Designing a nanobody against a bacterial TfoX C-terminal domain-containing protein

The surface this nanobody covers is a mostly helical face of a bacterial TfoX C-terminal domain-containing protein, with a nonpolar patch beside a loop, some basic side chains and a group of glutamates. All structures and binding changes here come from computer prediction, not from laboratory measurement.

The target, possibly one domain of the full protein: METVVGNKKQEIKISELGGIANKMFPGVDLKFFKGAFRLGIRSVLNRSGMKDWGEVAAQPAEIRRKFFHSALEASVPHLHKIGLTEDEAEKLISVLKIRNEKYLKQ

The starting nanobody: QVQLQESGGGLVQAGGSLRLSCAASGGFSFFDNMAWFRQAPGKAREFAAGINLSRLRIDYEDSVKGRFTISRDNAKNTMYLQMNSLKPEDTAVYYCAASDKPSRYARLSEEEFEYWGKGTQVTVSS

Modelled complex:
Amino acid sequence: METVVGNKKQEIKISELGGIANKMFPGVDLKFFKGAFRLGIRSVLNRSGMKDWGEVAAQPAEIRRKFFHSALEASVPHLHKIGLTEDEAEKLISVLKIRNEKYLKQ
Amino acid sequence: QVQLQESGGGLVQAGGSLRLSCAASGGFSFFDNMAWFRQAPGKAREFAAGINLSRLRIDYEDSVKGRFTISRDNAKNTMYLQMNSLKPEDTAVYYCAASDKPSRYARLSEEEFEYWGKGTQVTVSS
Repeated sequence: METVVGNKKQEIKISELGGIANKMFPGVDLKFFKGAFRLGIRSVLNRSGMKDWGEVAAQPAEIRRKFFHSALEASVPHLHKIGLTEDEAEKLISVLKIRNEKYLKQ
Repeated sequence: QVQLQESGGGLVQAGGSLRLSCAASGGFSFFDNMAWFRQAPGKAREFAAGINLSRLRIDYEDSVKGRFTISRDNAKNTMYLQMNSLKPEDTAVYYCAASDKPSRYARLSEEEFEYWGKGTQVTVSS
């Protein structure tokens, strides 16, 4: 069963998040950034009771935004494991939050 | 609407233990921060213990460190406060609080929390 999302704006995709991260920190391979973000997303899915992105995509924009921002927060421990410092991880997720907000506002 | 319900309060002798529970229900209830606050007779409500579920951080008020343990069971959507080595000064109404605003800190000020339980009384006798 899929919830109808229609032409609603969605959050930035994992591949796009990884690309931005790799451009900011080119010493870390793109695949490791994608992995860290996937783990962050899985963390929030697990504690929210949602099975997958499809259930998140069915939510109102405010909820989708909060979910995505929480997933970025939950990615930080994994970003540390792939070599980012605390300051680097904070800068990265701040940039990603801003990019996501601009995307949603178009 | 999200509702928080505390349970597990009661009367216990000094040195004893209690485990408080906070169950979340109603609406969509995903939180980055959950916390226990307590209000002793004649005093302002104060932070006791907090957890940030995204950053996996926990913090305690100094007076309860080593005696209280906050935890969360995601499957049951329930937060707990295990209280050991209880003292008469732990007597208070204990409130569960939660925020769905993304955050990186385990301890937030009272004003940061959107959702509150009605409280459960803990009384520690001499």

Numbering is sequential along each chain, with no antibody scheme. Every mutation is in the binder, and each mutant is compared with its parent, the best design up to that point.

Binder Pro102, in CDR3, rests against target His69 and Ser70. Briefly, what does P102L do to binding? It impairs predicted binding, so the parent stays. Leucine keeps His69 but trades Ser70 for target Glu73, and binder Asp32 loses its hydrogen bond to Ser70. The longer side chain may unsettle the neighboring contacts.

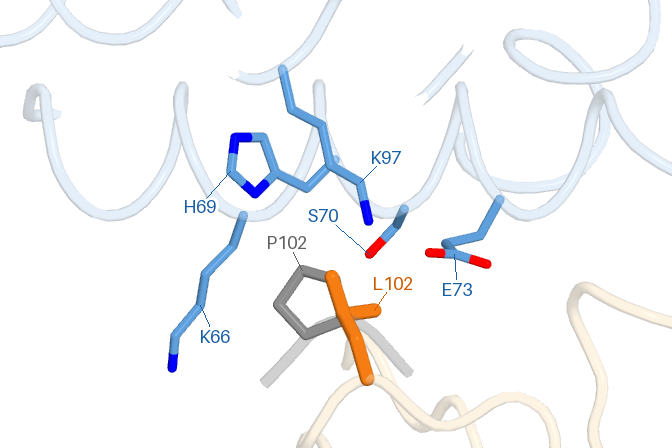
P102L with target Lys66, His69, Ser70 and Glu73; in close-ups the old side chain is gray, the new one orange and target residues blue. In every panel, a dashed line is a polar contact in that particular model; the description keeps to bonds found in a majority of the models.

In CDR2, Ser54 hydrogen-bonds to target Arg47 and the Ser70 backbone, and touches Glu73 and Ala74. If we make S54V, do we lose affinity? Yes, predicted affinity falls sharply, and no reliable complex emerges. Valine's branched side chain cannot form hydrogen bonds, which probably suits this polar site poorly.

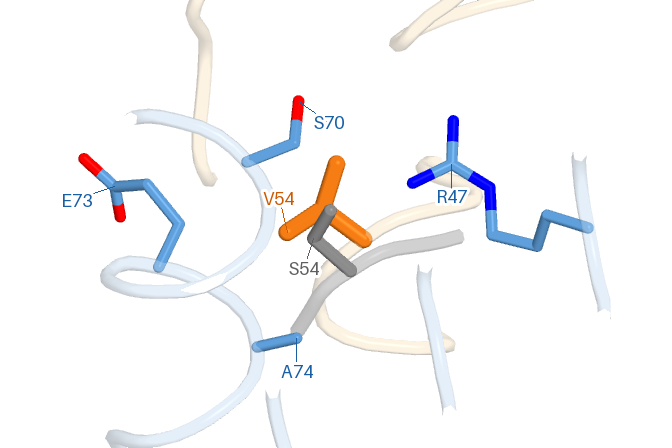
S54V with target Arg47, Ser70, Glu73 and Ala74.

Arg55 in CDR2 forms salt bridges with target Glu73, Glu86 and Glu90. In CDR3, Pro102 meets target His69 and Ser70, and Arg104 pairs with Glu90. What does R55K/P102Q/R104N do to the interaction? It greatly loosens the modelled interaction, leaving the binder's placement uncertain. Poorer pairing with the glutamates is plausible, but no single mutation can be blamed.

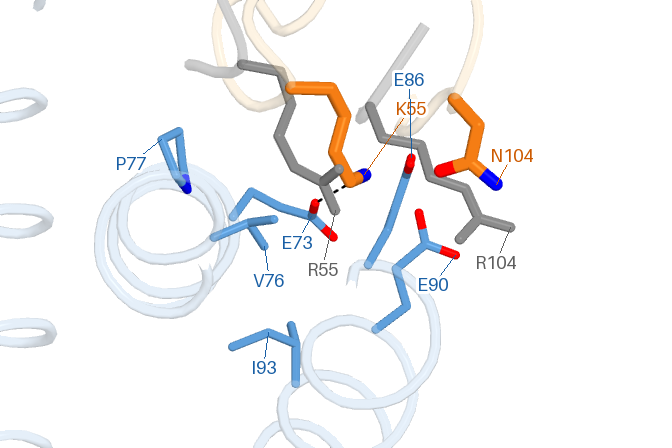
R55K and R104N with target Glu73, Val76, Glu86 and Glu90.

Phe30 in CDR1 lies among target Val44, Ser48, Lys66, Phe67 and Ser70. How does F30S affect binding? It severely impairs predicted binding, with no dependable bound arrangement. A small polar serine probably leaves this largely nonpolar patch uncovered.

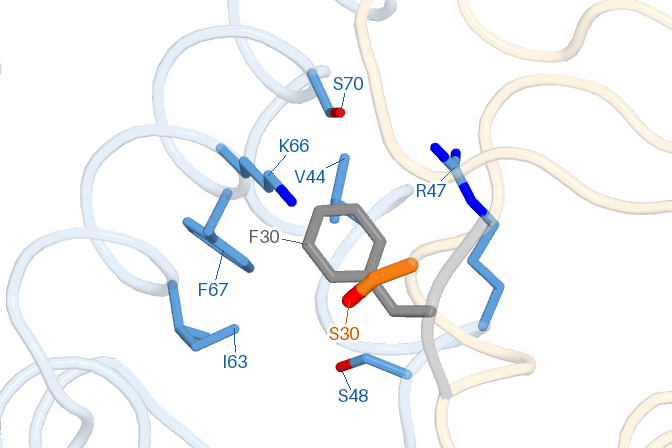
F30S, overlaid on the parent complex, with target Val44, Ser48, Lys66 and Phe67.

The binder's Ser54 bonds to target Arg47 and Ser70, its Arg55 reaches the glutamates, and its Pro102 touches His69 and Ser70. Does S54N/R55K/P102N cost affinity? Yes, computed affinity drops steeply. Asn54 keeps the Arg47 bond but not the one to Ser70, Lys55 loses Glu86 and a hydrogen bond to the Glu73 backbone, and Asn102 touches only Glu73. Binder Arg104 also loses its bridge to Glu90. The thinner charge network may be responsible, though the mutations are not separated.

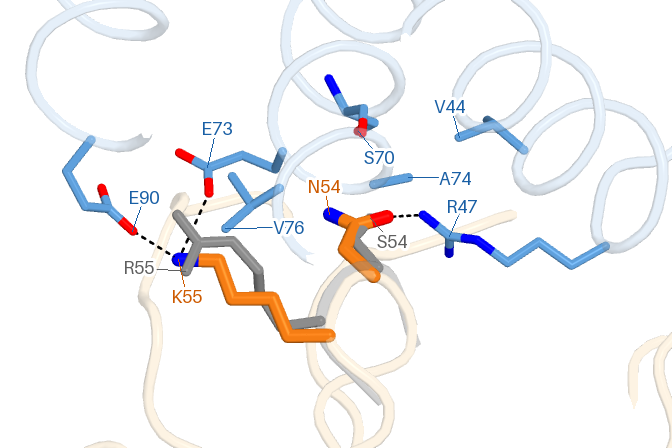
S54N and R55K with target Arg47, Ser70, Glu73 and Glu90.

The ring of binder Phe30 spans the patch around target Val44 and Phe67. What does F30L do to the interaction? It tightens the predicted interaction, and this mutant becomes the parent. Leu30 lies against target Arg47 and Phe67. Its reduced reach does not explain the gain, but leucine may fit more easily than phenylalanine while keeping the nonpolar character that serine lacks.

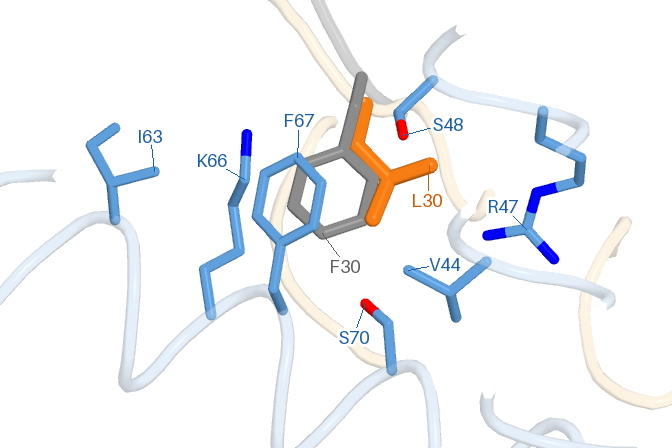
F30L with target Val44, Arg47, Ile63 and Phe67.

In this parent, binder Pro102 contacts target Lys66, His69 and Ser70. Briefly, P102V and binding? Predicted binding is badly impaired, and the binder has no convincing placement. Proline restricts the backbone, so its loss may let CDR3 shift, at least in this sequence.

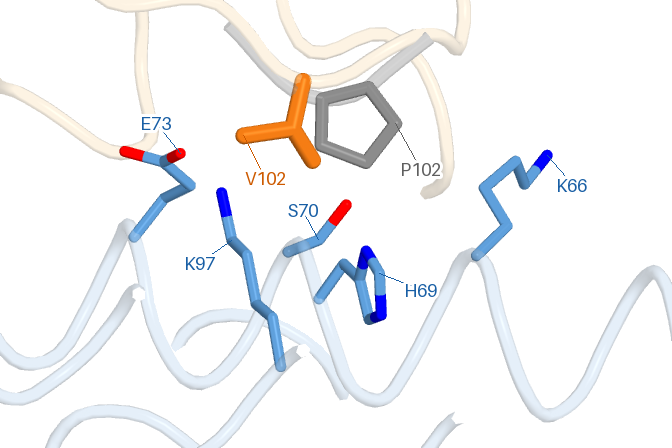
P102V, overlaid on the parent complex, with target Lys66, His69 and Ser70.

The binder's Ser54 bonds to target Arg47, its Ser103 grazes Glu73, and its Arg104 pairs with Glu90. If we make S54D/S103G/R104L, do we lose affinity? Yes, the predicted loss is large, with no trustworthy structure. Adding an acid near Glu73 and removing a base near Glu90 could both hurt, and glycine may make CDR3 more flexible.

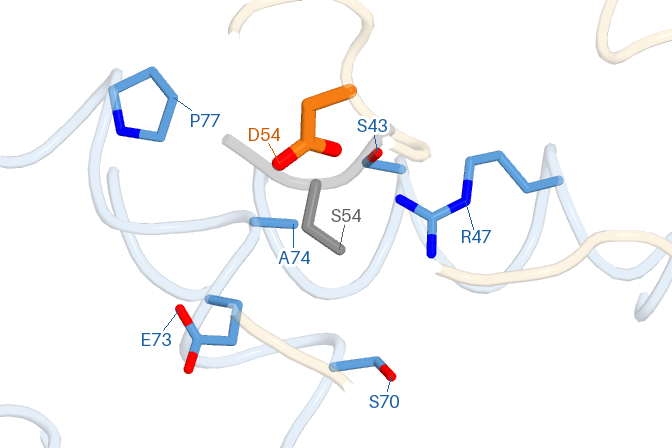
S54D, overlaid on the parent complex, with target Arg47, Ser70 and Glu73.

Binder Arg55 bridges target Glu73 and Glu90, bonds to the Glu73 backbone and leans on Val76. What happens to the interaction with R55F? It loosens greatly in the prediction. The nanobody docks differently, placing Phe55 against target Met50, Gln59, Ile63 and Phe67. An uncharged ring cannot pair with glutamates, so the move suggests that arginine helps orient the whole binder.

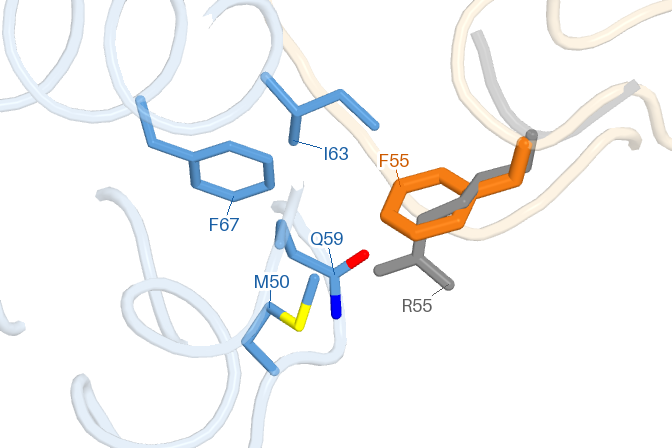
R55F, with the parent overlaid, beside target Met50, Gln59, Ile63 and Phe67.

Along CDR3, Asp100 forms a salt bridge with target Lys66, Pro102 meets Lys66, His69 and Ser70, and Ser103 brushes Glu73. How does D100E/P102V/S103T affect binding? It strongly impairs modelled binding, and no credible complex forms. P102V alone does the same to this parent, so we learn little about the other mutations.

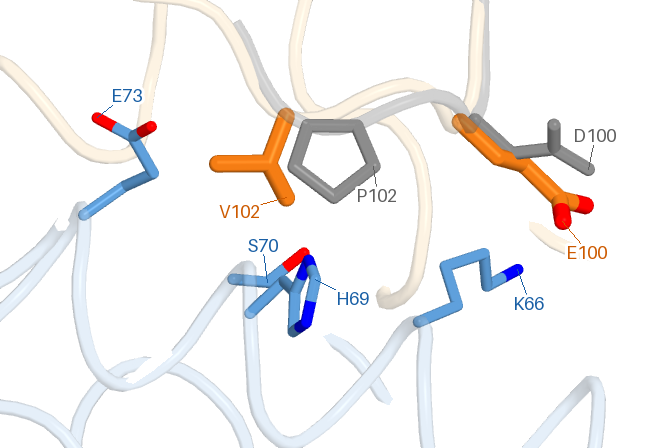
D100E and P102V, overlaid on the parent complex, with target Lys66, His69, Ser70 and Glu73.

The binder's Ser29, in CDR1, only skims target Lys66. Its Ser54 bonds to Arg47, and its Pro102 sits on Lys66, His69 and Ser70. Do we lose affinity with S29L/S54N/P102V? No, we gain predicted affinity, and all three mutations join F30L in the new parent. Leu29 makes a backbone-to-backbone hydrogen bond with target Ser48, Asn54 keeps the Arg47 bond while adding packing against Ser70, and Val102 touches Lys66 and His69. Binder Asp32 gains a salt bridge to Lys66, binder Asp100 exchanges packing on that lysine for a backbone hydrogen bond, and binder Arg104 settles against target Glu73. Since P102V alone is so damaging, its companions probably change how the loops sit together.

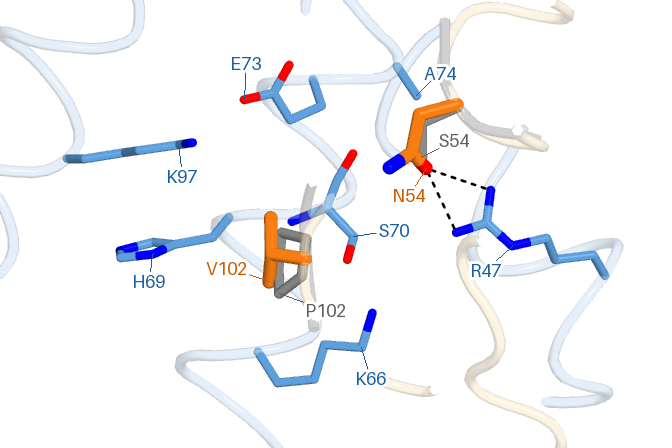
S54N and P102V with target Arg47, Lys66, His69, Ser70 and Glu73.

Binder Leu29, Asn54 and Asp100 now hydrogen-bond to target Ser48, Arg47 and Lys66, respectively. What does L29G/N54Y/D100S do to the interaction? It loosens the computed interaction by a wide margin. Gly29 and Ser100 hardly reach the target, and Tyr54 spreads onto target Val44 without bonding to Arg47. Binder Arg72 also comes close to the like-charged Arg47. Lost hydrogen bonds and repulsion may both contribute.

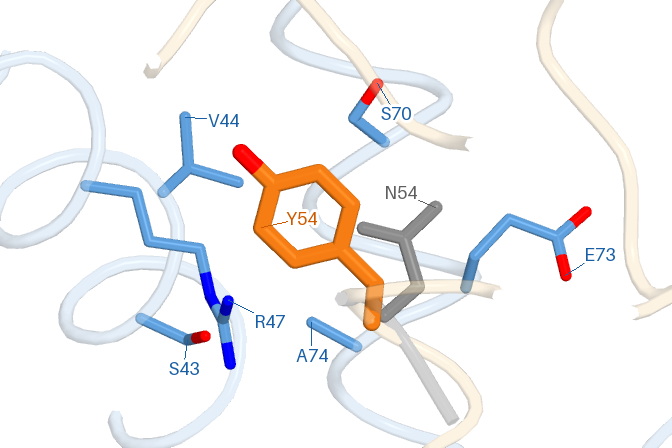
N54Y with target Val44, Arg47, Ser70, Glu73 and Ala74.

Besides bonding to target Arg47, binder Asn54 fits against Ser70, Glu73 and Ala74. Briefly, N54S and binding? Predicted binding is much worse. Serine bonds to Arg47 and the Ser70 backbone, but binder Arg104 loses its packing and salt bridge with Glu73. This reversal isolates the value of asparagine in this parent, which may lie partly in how it positions its neighbors.

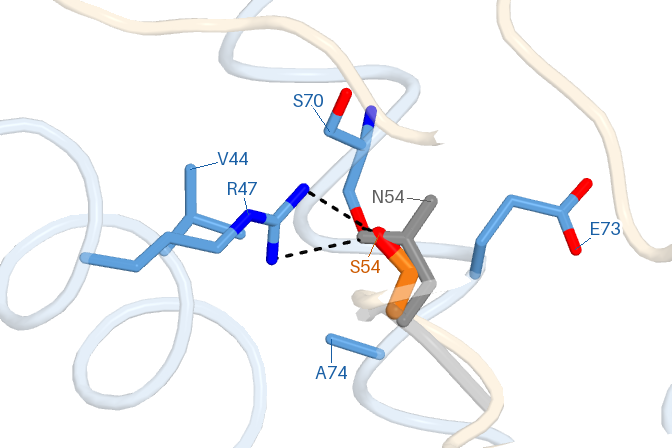
N54S with target Arg47, Ser70, Glu73 and Ala74.

Phe28 in CDR1 covers the target loop residues Gly49, Met50 and Gln59. If we make F28I, do we lose affinity? No, predicted affinity is about the same, and the parent keeps Phe28. Isoleucine still reaches Met50 and Gln59, suggesting that nonpolar bulk serves here without an aromatic ring.

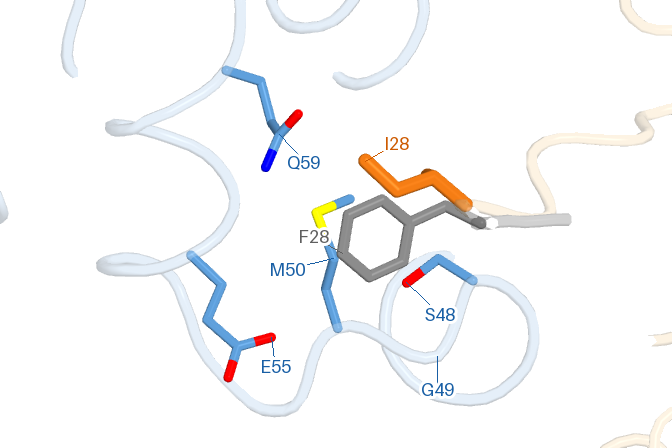
F28I with target Gly49, Met50 and Gln59.

Binder Asn54 sits beside target Ser70 and Glu73 while bonding to Arg47. What does N54H do to the interaction? It loosens the modelled interaction markedly. Histidine keeps the packing but loses the hydrogen bond, and binder Arg104 again parts from Glu73. The ring probably cannot reproduce the amide's geometry.

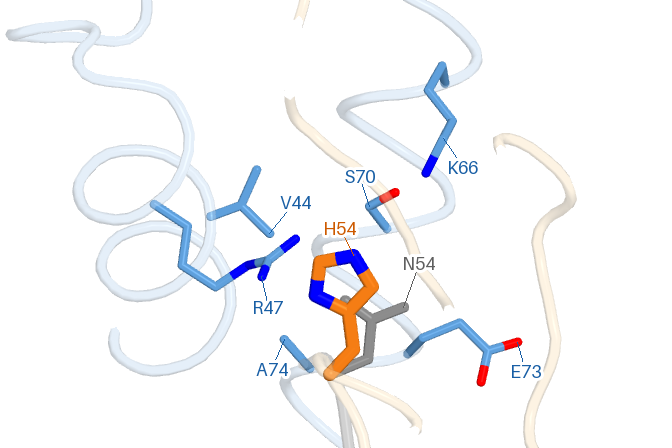
N54H with target Arg47, Ser70, Glu73 and Ala74.

Binder Arg55 now pairs with target Glu73, Glu86 and Glu90 and lies along Val76 and Pro77. How does R55P affect binding? It severely impairs predicted binding, leaving no well-defined complex. Proline removes the charge and reach, and may also distort CDR2.

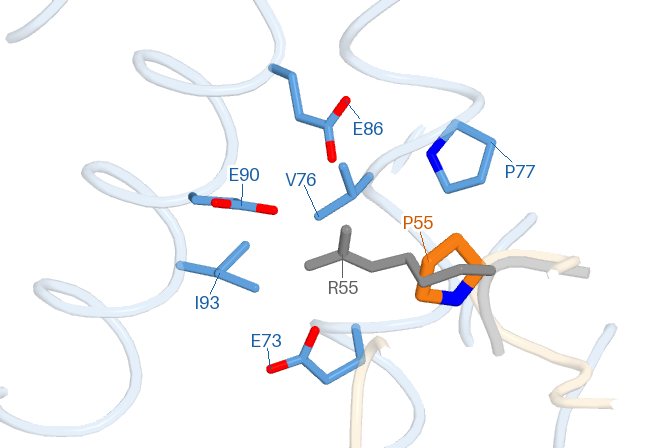
R55P, overlaid on the parent complex, with target Glu73, Val76, Pro77, Glu86 and Glu90.

The neutral amide residue Asn54 of the binder contacts both target Arg47 and Glu73. Does N54E cost affinity? Yes, expected affinity falls a long way, and the docking becomes unreliable. Glutamate could in principle pair with Arg47, but its extra length and repulsion from Glu73 probably outweigh that.

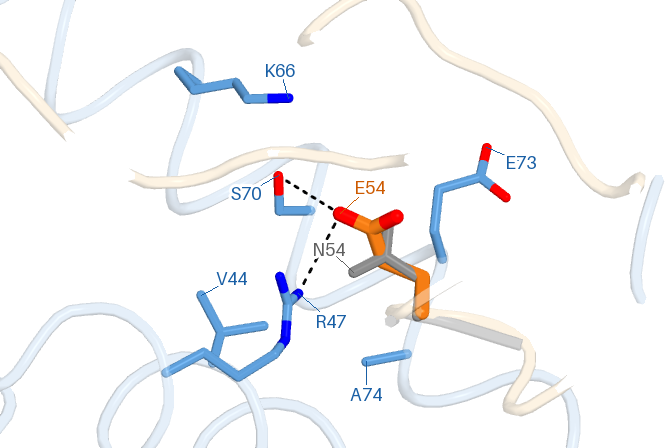
N54E with target Arg47, Lys66, Ser70 and Glu73.

The binder's Leu30 touches target Ile63 and makes a backbone hydrogen bond to Lys66, its Arg55 engages the glutamates, and its Val102 meets Lys66 and His69. What does L30F/R55I/V102T do to the interaction? It greatly loosens the predicted interaction. Phe30 regains its original packing, Thr102 touches His69 and Glu73, and Ile55 retains only target Pro77. Binder Arg57 also loses its salt bridge to Glu86. Lost charge pairing is the likeliest cause, though the other mutations may share the blame.

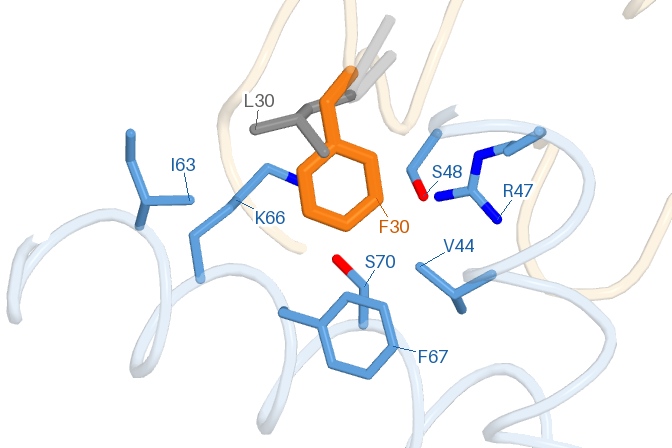
L30F with target Val44, Ser48, Ile63, Lys66 and Phe67.

The binder's Phe28 lies on the loop around target Met50, and its Val102 touches Lys66 and His69. Its Asp32, in CDR1, bridges target Arg47 and Lys66 and bonds to Ser70. Briefly, F28V/D32E/V102Y and binding? Computed binding is far weaker, with no reliable structure to show why. A longer acid may misalign the salt bridges, or tyrosine may crowd the helix.

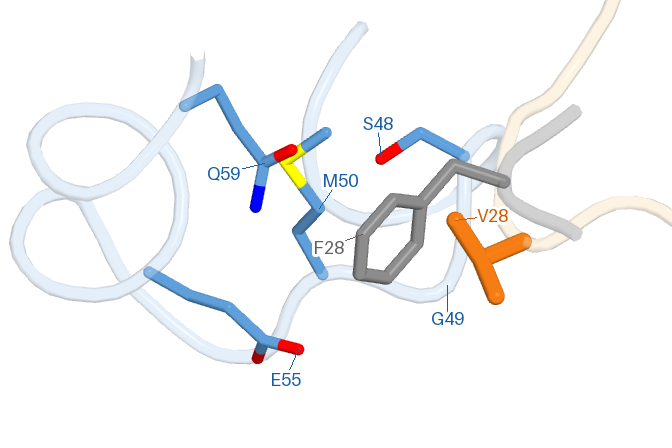
F28V, overlaid on the parent complex, with target Gly49, Met50 and Gln59.

The best design overall carries S29L/F30L/S54N/P102V. It has a confidently modelled interface and is predicted to bind far better than the starting nanobody.

Its sequence: QVQLQESGGGLVQAGGSLRLSCAASGGFLLFDNMAWFRQAPGKAREFAAGINLNRLRIDYEDSVKGRFTISRDNAKNTMYLQMNSLKPEDTAVYYCAASDKVSRYARLSEEEFEYWGKGTQVTVSS

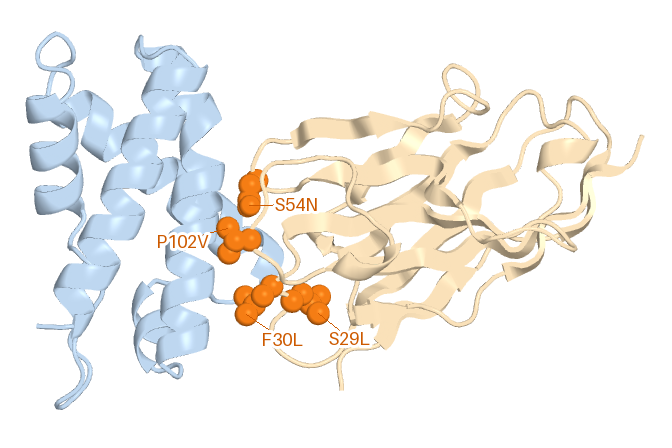
The final complex, with the target pale blue, the binder pale orange and the side chains that differ from the start as orange spheres.

The predictions favor a binder that matches the target's charges. Binder Arg55, supported by Arg57 and Arg104, faces the acidic group of target Glu73, Glu86 and Glu90, and every mutant that replaces it fares far worse. Binder Asp32 supplies an acid for target Arg47 and Lys66, although it is never tested alone. At binder position 54 they favor a compact, neutral residue that hydrogen-bonds to Arg47, with asparagine best in the final setting.

In CDR1 they favor nonpolar side chains, with phenylalanine or isoleucine at 28 and leucine at 30. Binder Leu29 and Val102 are best kept together with Asn54, since the gain appears with the set. They disfavor serine at 30, acidic, branched or aromatic residues at 54, loss of the arginine at 55, and replacing binder Pro102 without supporting changes elsewhere.